Side-chain swaps in a minibinder against 7-cyano-7-deazaguanine reductase

The target was bacterial 7-cyano-7-deazaguanine reductase.

Target sequence: MTGAPAEPRAHLRTIGNARPHLRTTVEHVLHLPELCPASHNPAPGSTLTVRYAPRAHLLELFSLDAYVRAFHQHPVVRDIEFFVQTVAEDCAATLGLEVTVCGDVKLNMVRQEQRVTVTAGPPA

Starting binder: MKEFETSMEALAYIYKKRNEALAWLLKNGKVGDTVTLPLPLRYRYKDTGGWVFVTYTQEMRLVDQ

Folding the sequences together gives this model.
């Protein structure tokens, strides 16, 4: 019996930044998961970008991949607007700093393309 | 700036503005036209009650099928 998945955020981990004094921009480019089982959107070739200027910590690569993949056909987060906002909030909270997340979305059999960009800081 | 007590209320606002803009684009636009929605907002983070400040931008481009 499958229940609702555990919080995807539980996957997110960090590693230490060995050179926190360097001005670094990190940009992860990932494939967007299929969020909607009915439409199969986002379509293949859609990308998710997670960008931040690290301080003490970096997002751990394999855990970030696992985090994003946990949204495959998610029972609640079913569209790009909700997904990008969720990712931005979760990453900002995990890192304790501002994160910009962008979804570049190709859509099956619909007369539009979408780009959704969210910049979120950690809760104040 | 729009303020919301929860992230779900902020999301509902985003959906409303997106739907209005898309309806306009489908009625009035031609292939290649883009609508851009900058929606600065804040909402209360449920764990602390503090504000989360969000710069939200959505672009929608009309394409041919």
């Amino acid at each position: 019996m499958t229940g609702a998945p555990a919080e995807p955020r539980a996957h997110l981990r960090t590693i230490g930044n060995a050179r926190p004094h360097l001005r670094t921009t990190v940009e992860h480019v990932l494939h967007l998961p299929e969020l909607c089982p009915a439409s199969h959107n986002p379509a293949p070739g859609s990308t998710l970008t997670v960008r931040y200027a690290p301080r003490a910590h970096l997002l751990e690569l394999f855990s970030l991949d696992a985090y994003v993949r946990a949204f495959h056909q998610h029972p609640v987060v079913r569209d790009i607007e909700f997904f990008v906002q969720t990712v931005a909030e979760d990453c900002a909270a995990t890192l304790g700093l501002e994160v910009t997340v962008c979804g570049d979305v190709k859509l099956n059999m619909v007369r539009q393309e979408q780009r959704v960009t969210v910049t979120a800081g950690p809760p104040a | 700036m729009k303020e919301f007590e929860t992230s779900m209320e902020a999301l509902a606002y985003i959906y409303k503005k997106r739907n209005e803009a898309l309806a306009w684009l489908l009625k009035n636009g031609k292939v290649g036209d883009t609508v851009t929605l900058p929606l600065p907002l804040r909402y209360r983070y449920k764990d602390t009650g503090g504000w989360v400040f969000v710069t939200y931008t959505q672009e929608m481009r009309l394409v041919d099928q």

All structures were computed, and the effect of each swap was inferred from the predicted interface rather than measured.

With Q58D/E59H/L62A in the binder's third strand, predicted affinity fell sharply. In the parent, Q58 hydrogen-bonded to target E81, E59 formed a salt bridge with target R115, and L62 lay against target R111. The mutant could not be placed reliably on the target. Aspartate at 58 may have repelled E81, but the swaps could not be judged separately.

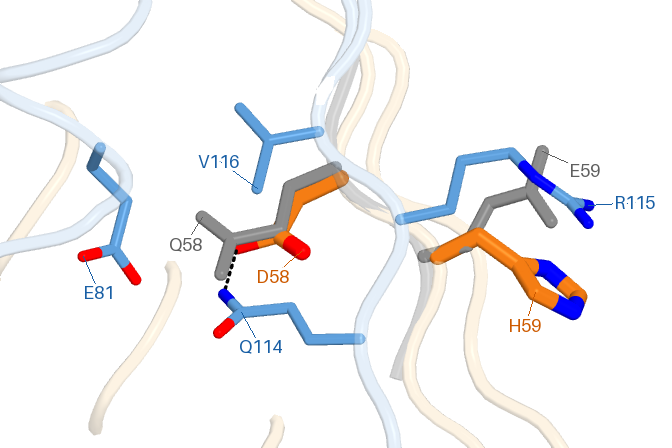
Q58D and E59H near target E81, Q114, R115 and V116, with old side chains gray, new ones orange and target residues blue. Here and below, any dashes link polar atoms that lie close in one sampled model; the description keeps to bonds found in a majority of the models.

R61D, in the same strand, greatly weakened predicted binding. R61 had joined target E113 through both a backbone hydrogen bond and a salt bridge. Reversing its charge left no dependable model of the complex, plausibly because like charges would now face each other.

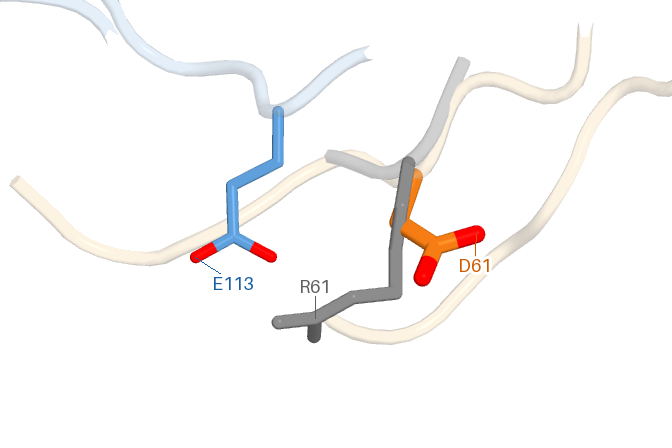
R61D and target E113, with the mutant laid onto the parent's pose.

The modeled complex suggested that D64E, in the binder's terminal loop, tightened binding considerably. Neither acid made a lasting contact with the target. Elsewhere, binder I14 and Y56 came against target Q85, and binder Q58 gained a hydrogen bond to target Q114. How a slightly longer side chain caused this was unclear. This mutant became the parent.

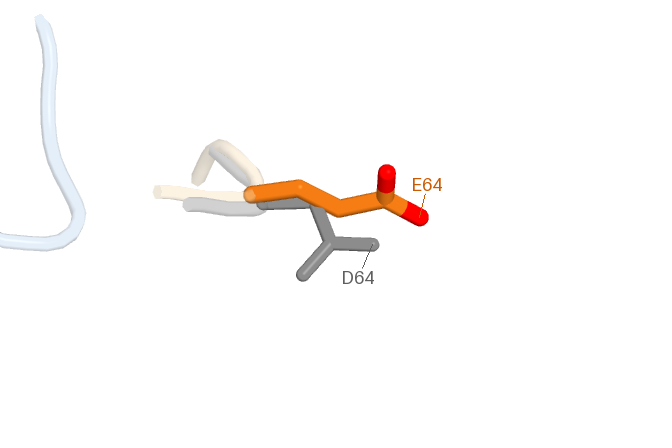
D64E, with no target residue near enough to draw.

Given Y45N/E59H/L62F, affinity was expected to drop steeply. Y45, in the binder's second strand, had hydrogen-bonded to target R9 and rested against E89 and P123, whereas the short asparagine held none of them. H59 kept the backbone bond to target R115 but lost the side-chain contacts, and F62 only grazed target Q112. The binder's W51 also lost its backbone bond to target A124, suggesting that this end of the interface had loosened.

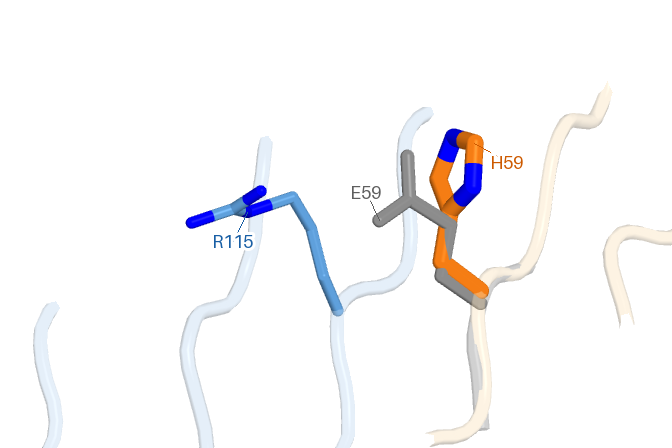
E59H beside target R115.

L11Y/Y43N/Q65I made predicted binding much weaker. On the binder's helix, Y11 kept leucine's contact with target F82 but traded E81 for a hydrogen bond to D79. In the second strand, N43 lost the tyrosine's packing and hydrogen bond with target E89, although binder Y45 picked up a bond to that residue. The terminal I65 still touched target V110 and R111 but lacked glutamine's bond to the M109 backbone. The new bonds apparently did not make up for the losses.

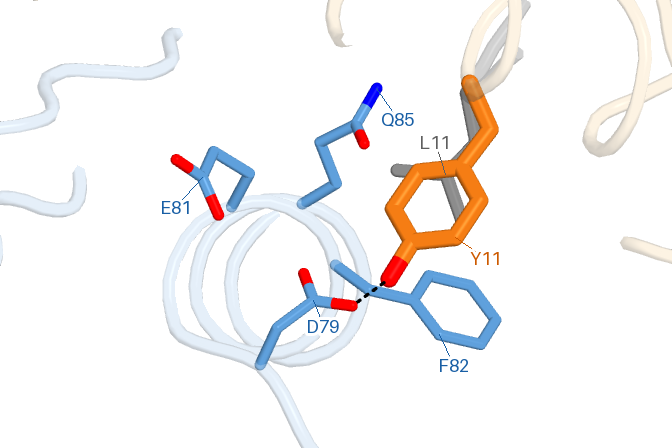
L11Y among target D79, E81, F82 and Q85.

The model indicated that R18N/Q58L/E59W loosened binding relative to the parent. On the helix, R18's salt bridge with target E81 gave way to a neutral hydrogen bond. L58 still touched target V116 but could not bond to E81 or Q114. W59 spread across target E113, Q114 and R115, yet this broader contact seemingly did not offset the lost polar pairings.

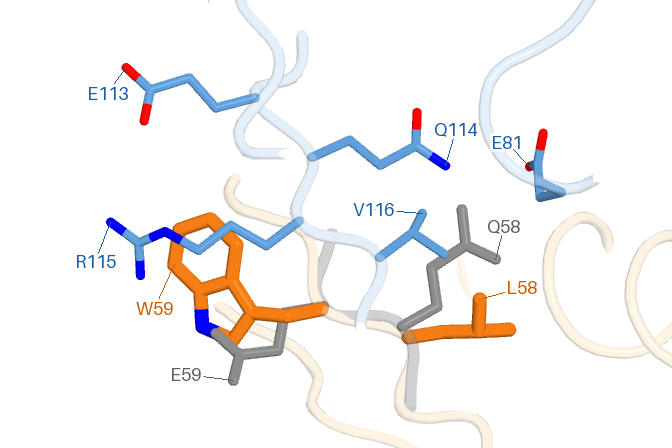
Q58L and E59W near target E81, E113, Q114, R115 and V116.

With the helix swap Y15R, computed affinity declined markedly. The tyrosine had both packed against target D79 and hydrogen-bonded to it. Arginine formed a salt bridge there instead, as did binder R18, but contacts with target Q85 and the backbone bond from binder F53 to target G121 disappeared. The ring may have seated the helix in a way that a flexible, charged chain could not.

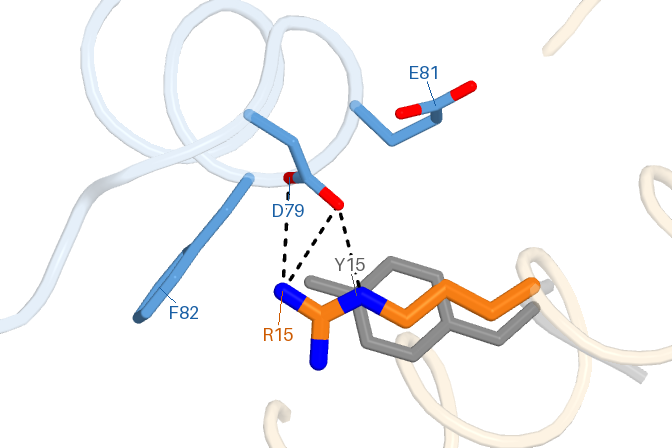
Y15R near target D79, E81 and F82.

Y45H/Y56I/L62K severely weakened predicted binding. The parent's Y45 had reached target R9, E89 and P123, its Y56 had covered Q85, V116 and V118 from the third strand, and its L62 had touched R111. No trustworthy bound structure emerged. Shrinking both tyrosines and putting a positive charge near R111 could each have contributed.

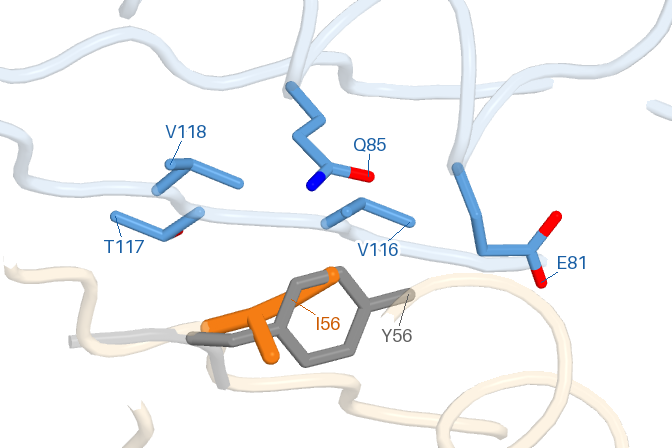
Y56I near target E81, Q85, V116, T117 and V118.

Modeling suggested that R18G loosened binding substantially. Glycine erased the packing and salt bridge with target E81, and it also tends to destabilize helices. Binder Y15 gained contact with E81, but binder W51 and V52 lost their hold on target A124 and P123. Together with the asparagine mutant, this pointed to the value of a long, positive side chain at 18.

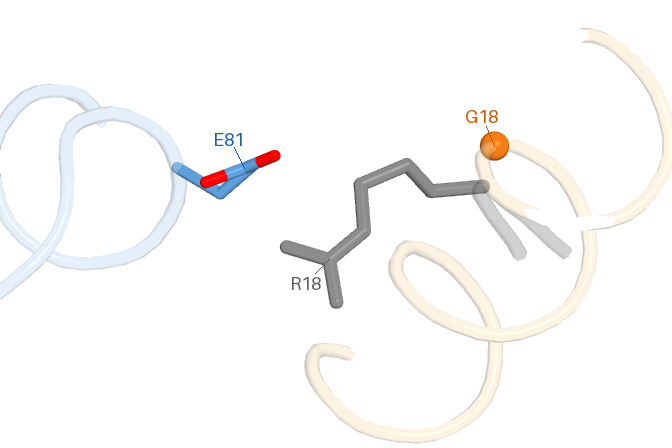
R18G beside target E81.

For M8T/Y45D/R61L, the predicted affinity was lower. Threonine on the helix lost methionine's contact with target F82, and D45 retained only target P123. L61 preserved the backbone bond to target E113 without the salt bridge. The decline was milder than with R61D, consistent with E113 tolerating a neutral neighbor better than an acidic one, although the accompanying swaps blurred the comparison.

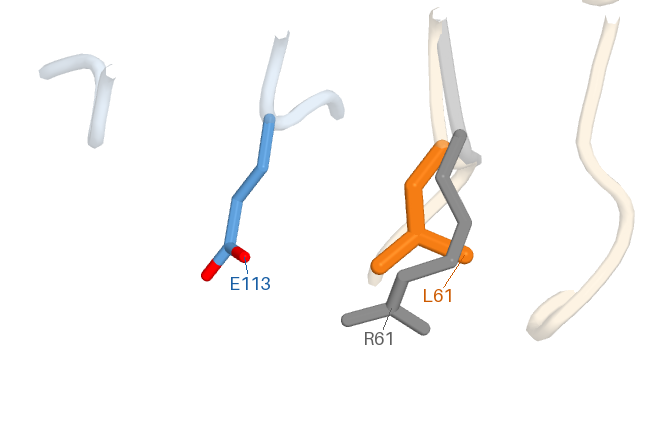
R61L beside target E113.

L11F/Q58L/E59Y weakened computed binding. F11 added target D79 to leucine's contacts with E81 and F82, while binder Y15 lost D79, perhaps crowded out by the new ring. L58 again gave up glutamine's hydrogen bonds, touching only target Q114. Y59 lay against target R115 and kept the backbone bond, but not the salt bridge.

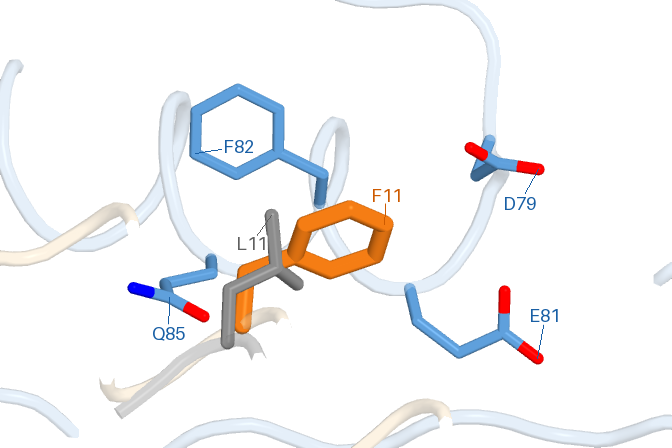
L11F among target D79, E81, F82 and Q85.

The modeled complex suggested that T34S/Y56H/E59D tightened binding. Position 34, in the second strand, had no persistent target contact before or after. H56 kept target V118 and exchanged Q85 and V116 for E81, an acid that might suit its small polar ring. D59 retained its packing and backbone bond with target R115 but lost the salt bridge, which was therefore dispensable in this setting. No swap could be credited alone, and all three passed into the new parent.

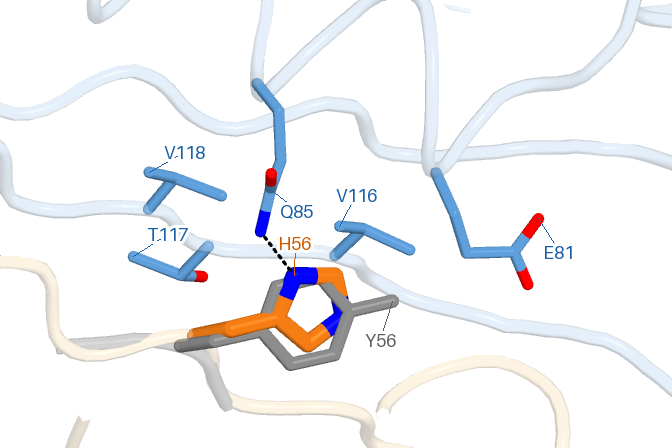
Y56H near target E81, Q85, V116, T117 and V118.

With D47N, in a binder loop, affinity was predicted to fall a long way. Aspartate had only brushed target R9, and asparagine made no stable contact. The negative charge may have attracted R9 or supported the loop, but so faint a contact did not explain so large an effect.

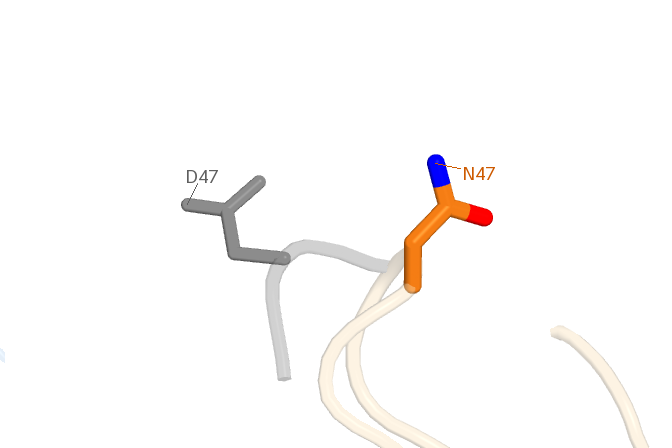
D47N, with the parent laid onto the mutant's pose and no target residue close enough to draw.

T57S, in the third strand, strongly weakened predicted binding. The backbone bond to target T117 survived, while binder Q58 regained contact with target V116 and binder D59 stopped packing against R115. These shifts explained little. Threonine's branched side chain favors a strand conformation, so serine may have left the pairing less firm.

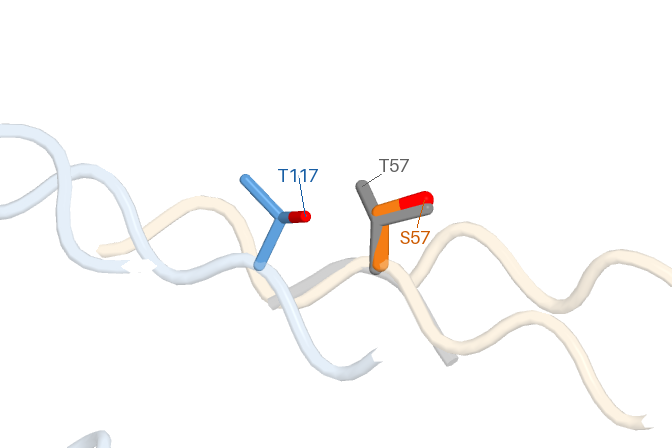
T57S beside target T117.

According to the model, R18M/F53W/R61Q left binding far looser than the parent's. The arginines had formed salt bridges with target E81 and E113, and F53, in the third strand, had bonded through its backbone to target G121. The mutant had no convincing position on the target. Neutralizing both arginines was a likely cause, though the bulkier tryptophan could not be excluded.

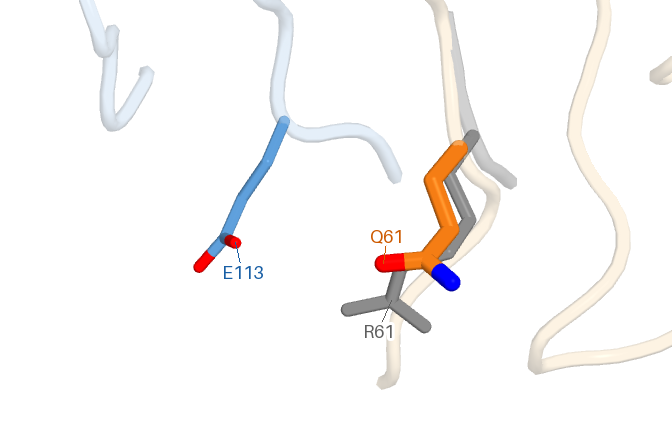
R61Q beside target E113.

Given I14Q/Y15R/Y45S, expected affinity decreased sharply. On the helix, Q14 exchanged isoleucine's packing against target E81 for a hydrogen bond to Q85. R15 again formed a salt bridge with target D79, and again binder F53 lost its bond to G121. S45 kept none of the tyrosine's contacts. New polar pairings seemed a poor substitute for the packing of the original side chains.

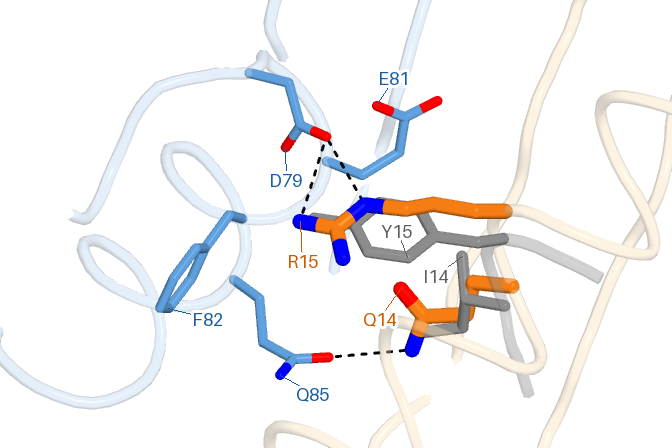
I14Q and Y15R near target D79, E81, F82 and Q85.

L26I/Y45H/L62M weakened predicted binding by a wide margin. Position 26 on the helix and position 62 on the third strand only skimmed target R111 or Q112, both before and after. H45 still lay against target E89 and P123, but its hydrogen bond went to E89 instead of R9. Losing the reach of tyrosine's hydroxyl may have mattered, as may changes in the binder's own packing.

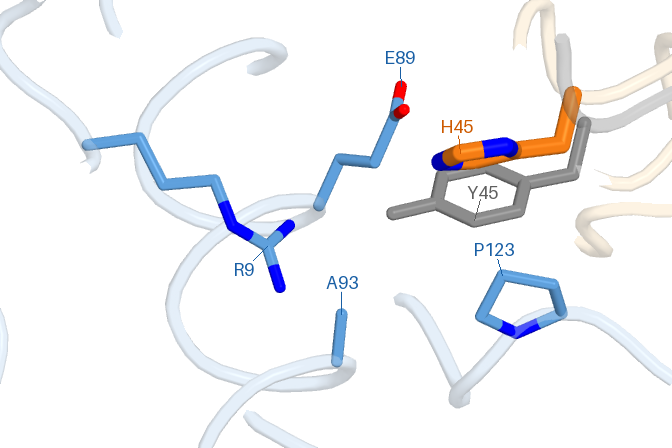
Y45H near target R9, E89, A93 and P123.

The modeling suggested that M8Q/L26A/V63D loosened binding greatly. M8 had rested on target F82, and L26 had been at the fringe of R111. In the terminal loop, V63 had bonded to the target's R111 backbone and nestled against R111, Q112 and E113. No reliable complex was obtained. All three swaps removed hydrophobic bulk, and D63 would also have put an acid near E113.

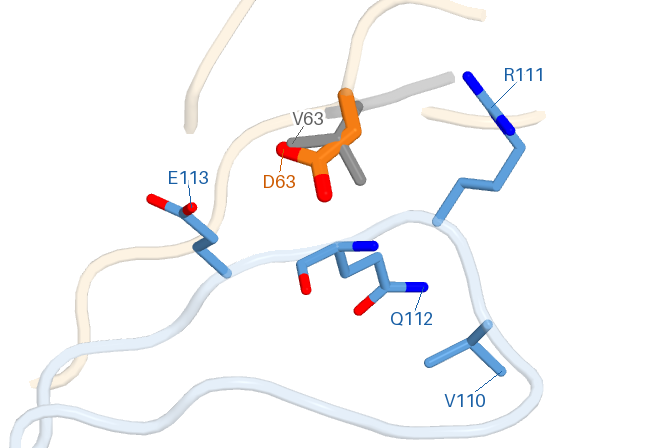
V63D near target V110, R111, Q112 and E113.

The best design was thus the last parent, T34S/Y56H/E59D/D64E. Its interface was modeled with confidence, and it was predicted to bind much better than the starting binder.

Final binder: MKEFETSMEALAYIYKKRNEALAWLLKNGKVGDSVTLPLPLRYRYKDTGGWVFVTHTQDMRLVEQ

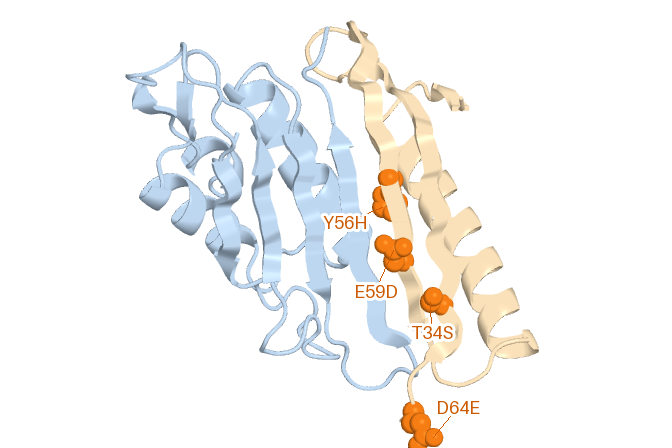
The final complex, with the target pale blue, the binder pale orange and side chains differing from the start as orange spheres.

The predictions favored a binder that paired its backbone with the target's last strand and flanking loops, from R111 to A124, through binder positions 51 to 63. Along this stretch they favored threonine at 57, glutamine at 58 to bond with target E81 and Q114, arginine at 61 opposite E113, and valine at 63. Histidine at 56 and aspartate at 59 were favored as part of a group, and glutamate at 64 for reasons the contacts left open.

On the binder's helix, the models preferred arginine at 18 for target E81, tyrosine at 15 for D79, and hydrophobic side chains at 8, 11 and 14 against the target helix bearing E81 and F82. They also preferred tyrosines at 43 and 45 for target E89, with the latter reaching R9 and P123, and aspartate at 47. Support was firmest at 15, 18, 47, 57, 61 and 64, where swaps were tested alone. The predictions argued against placing acids opposite target E81 or E113, shortening the side chains that reached the target's R9 or E89, and giving up a well-seated ring merely to gain a salt bridge.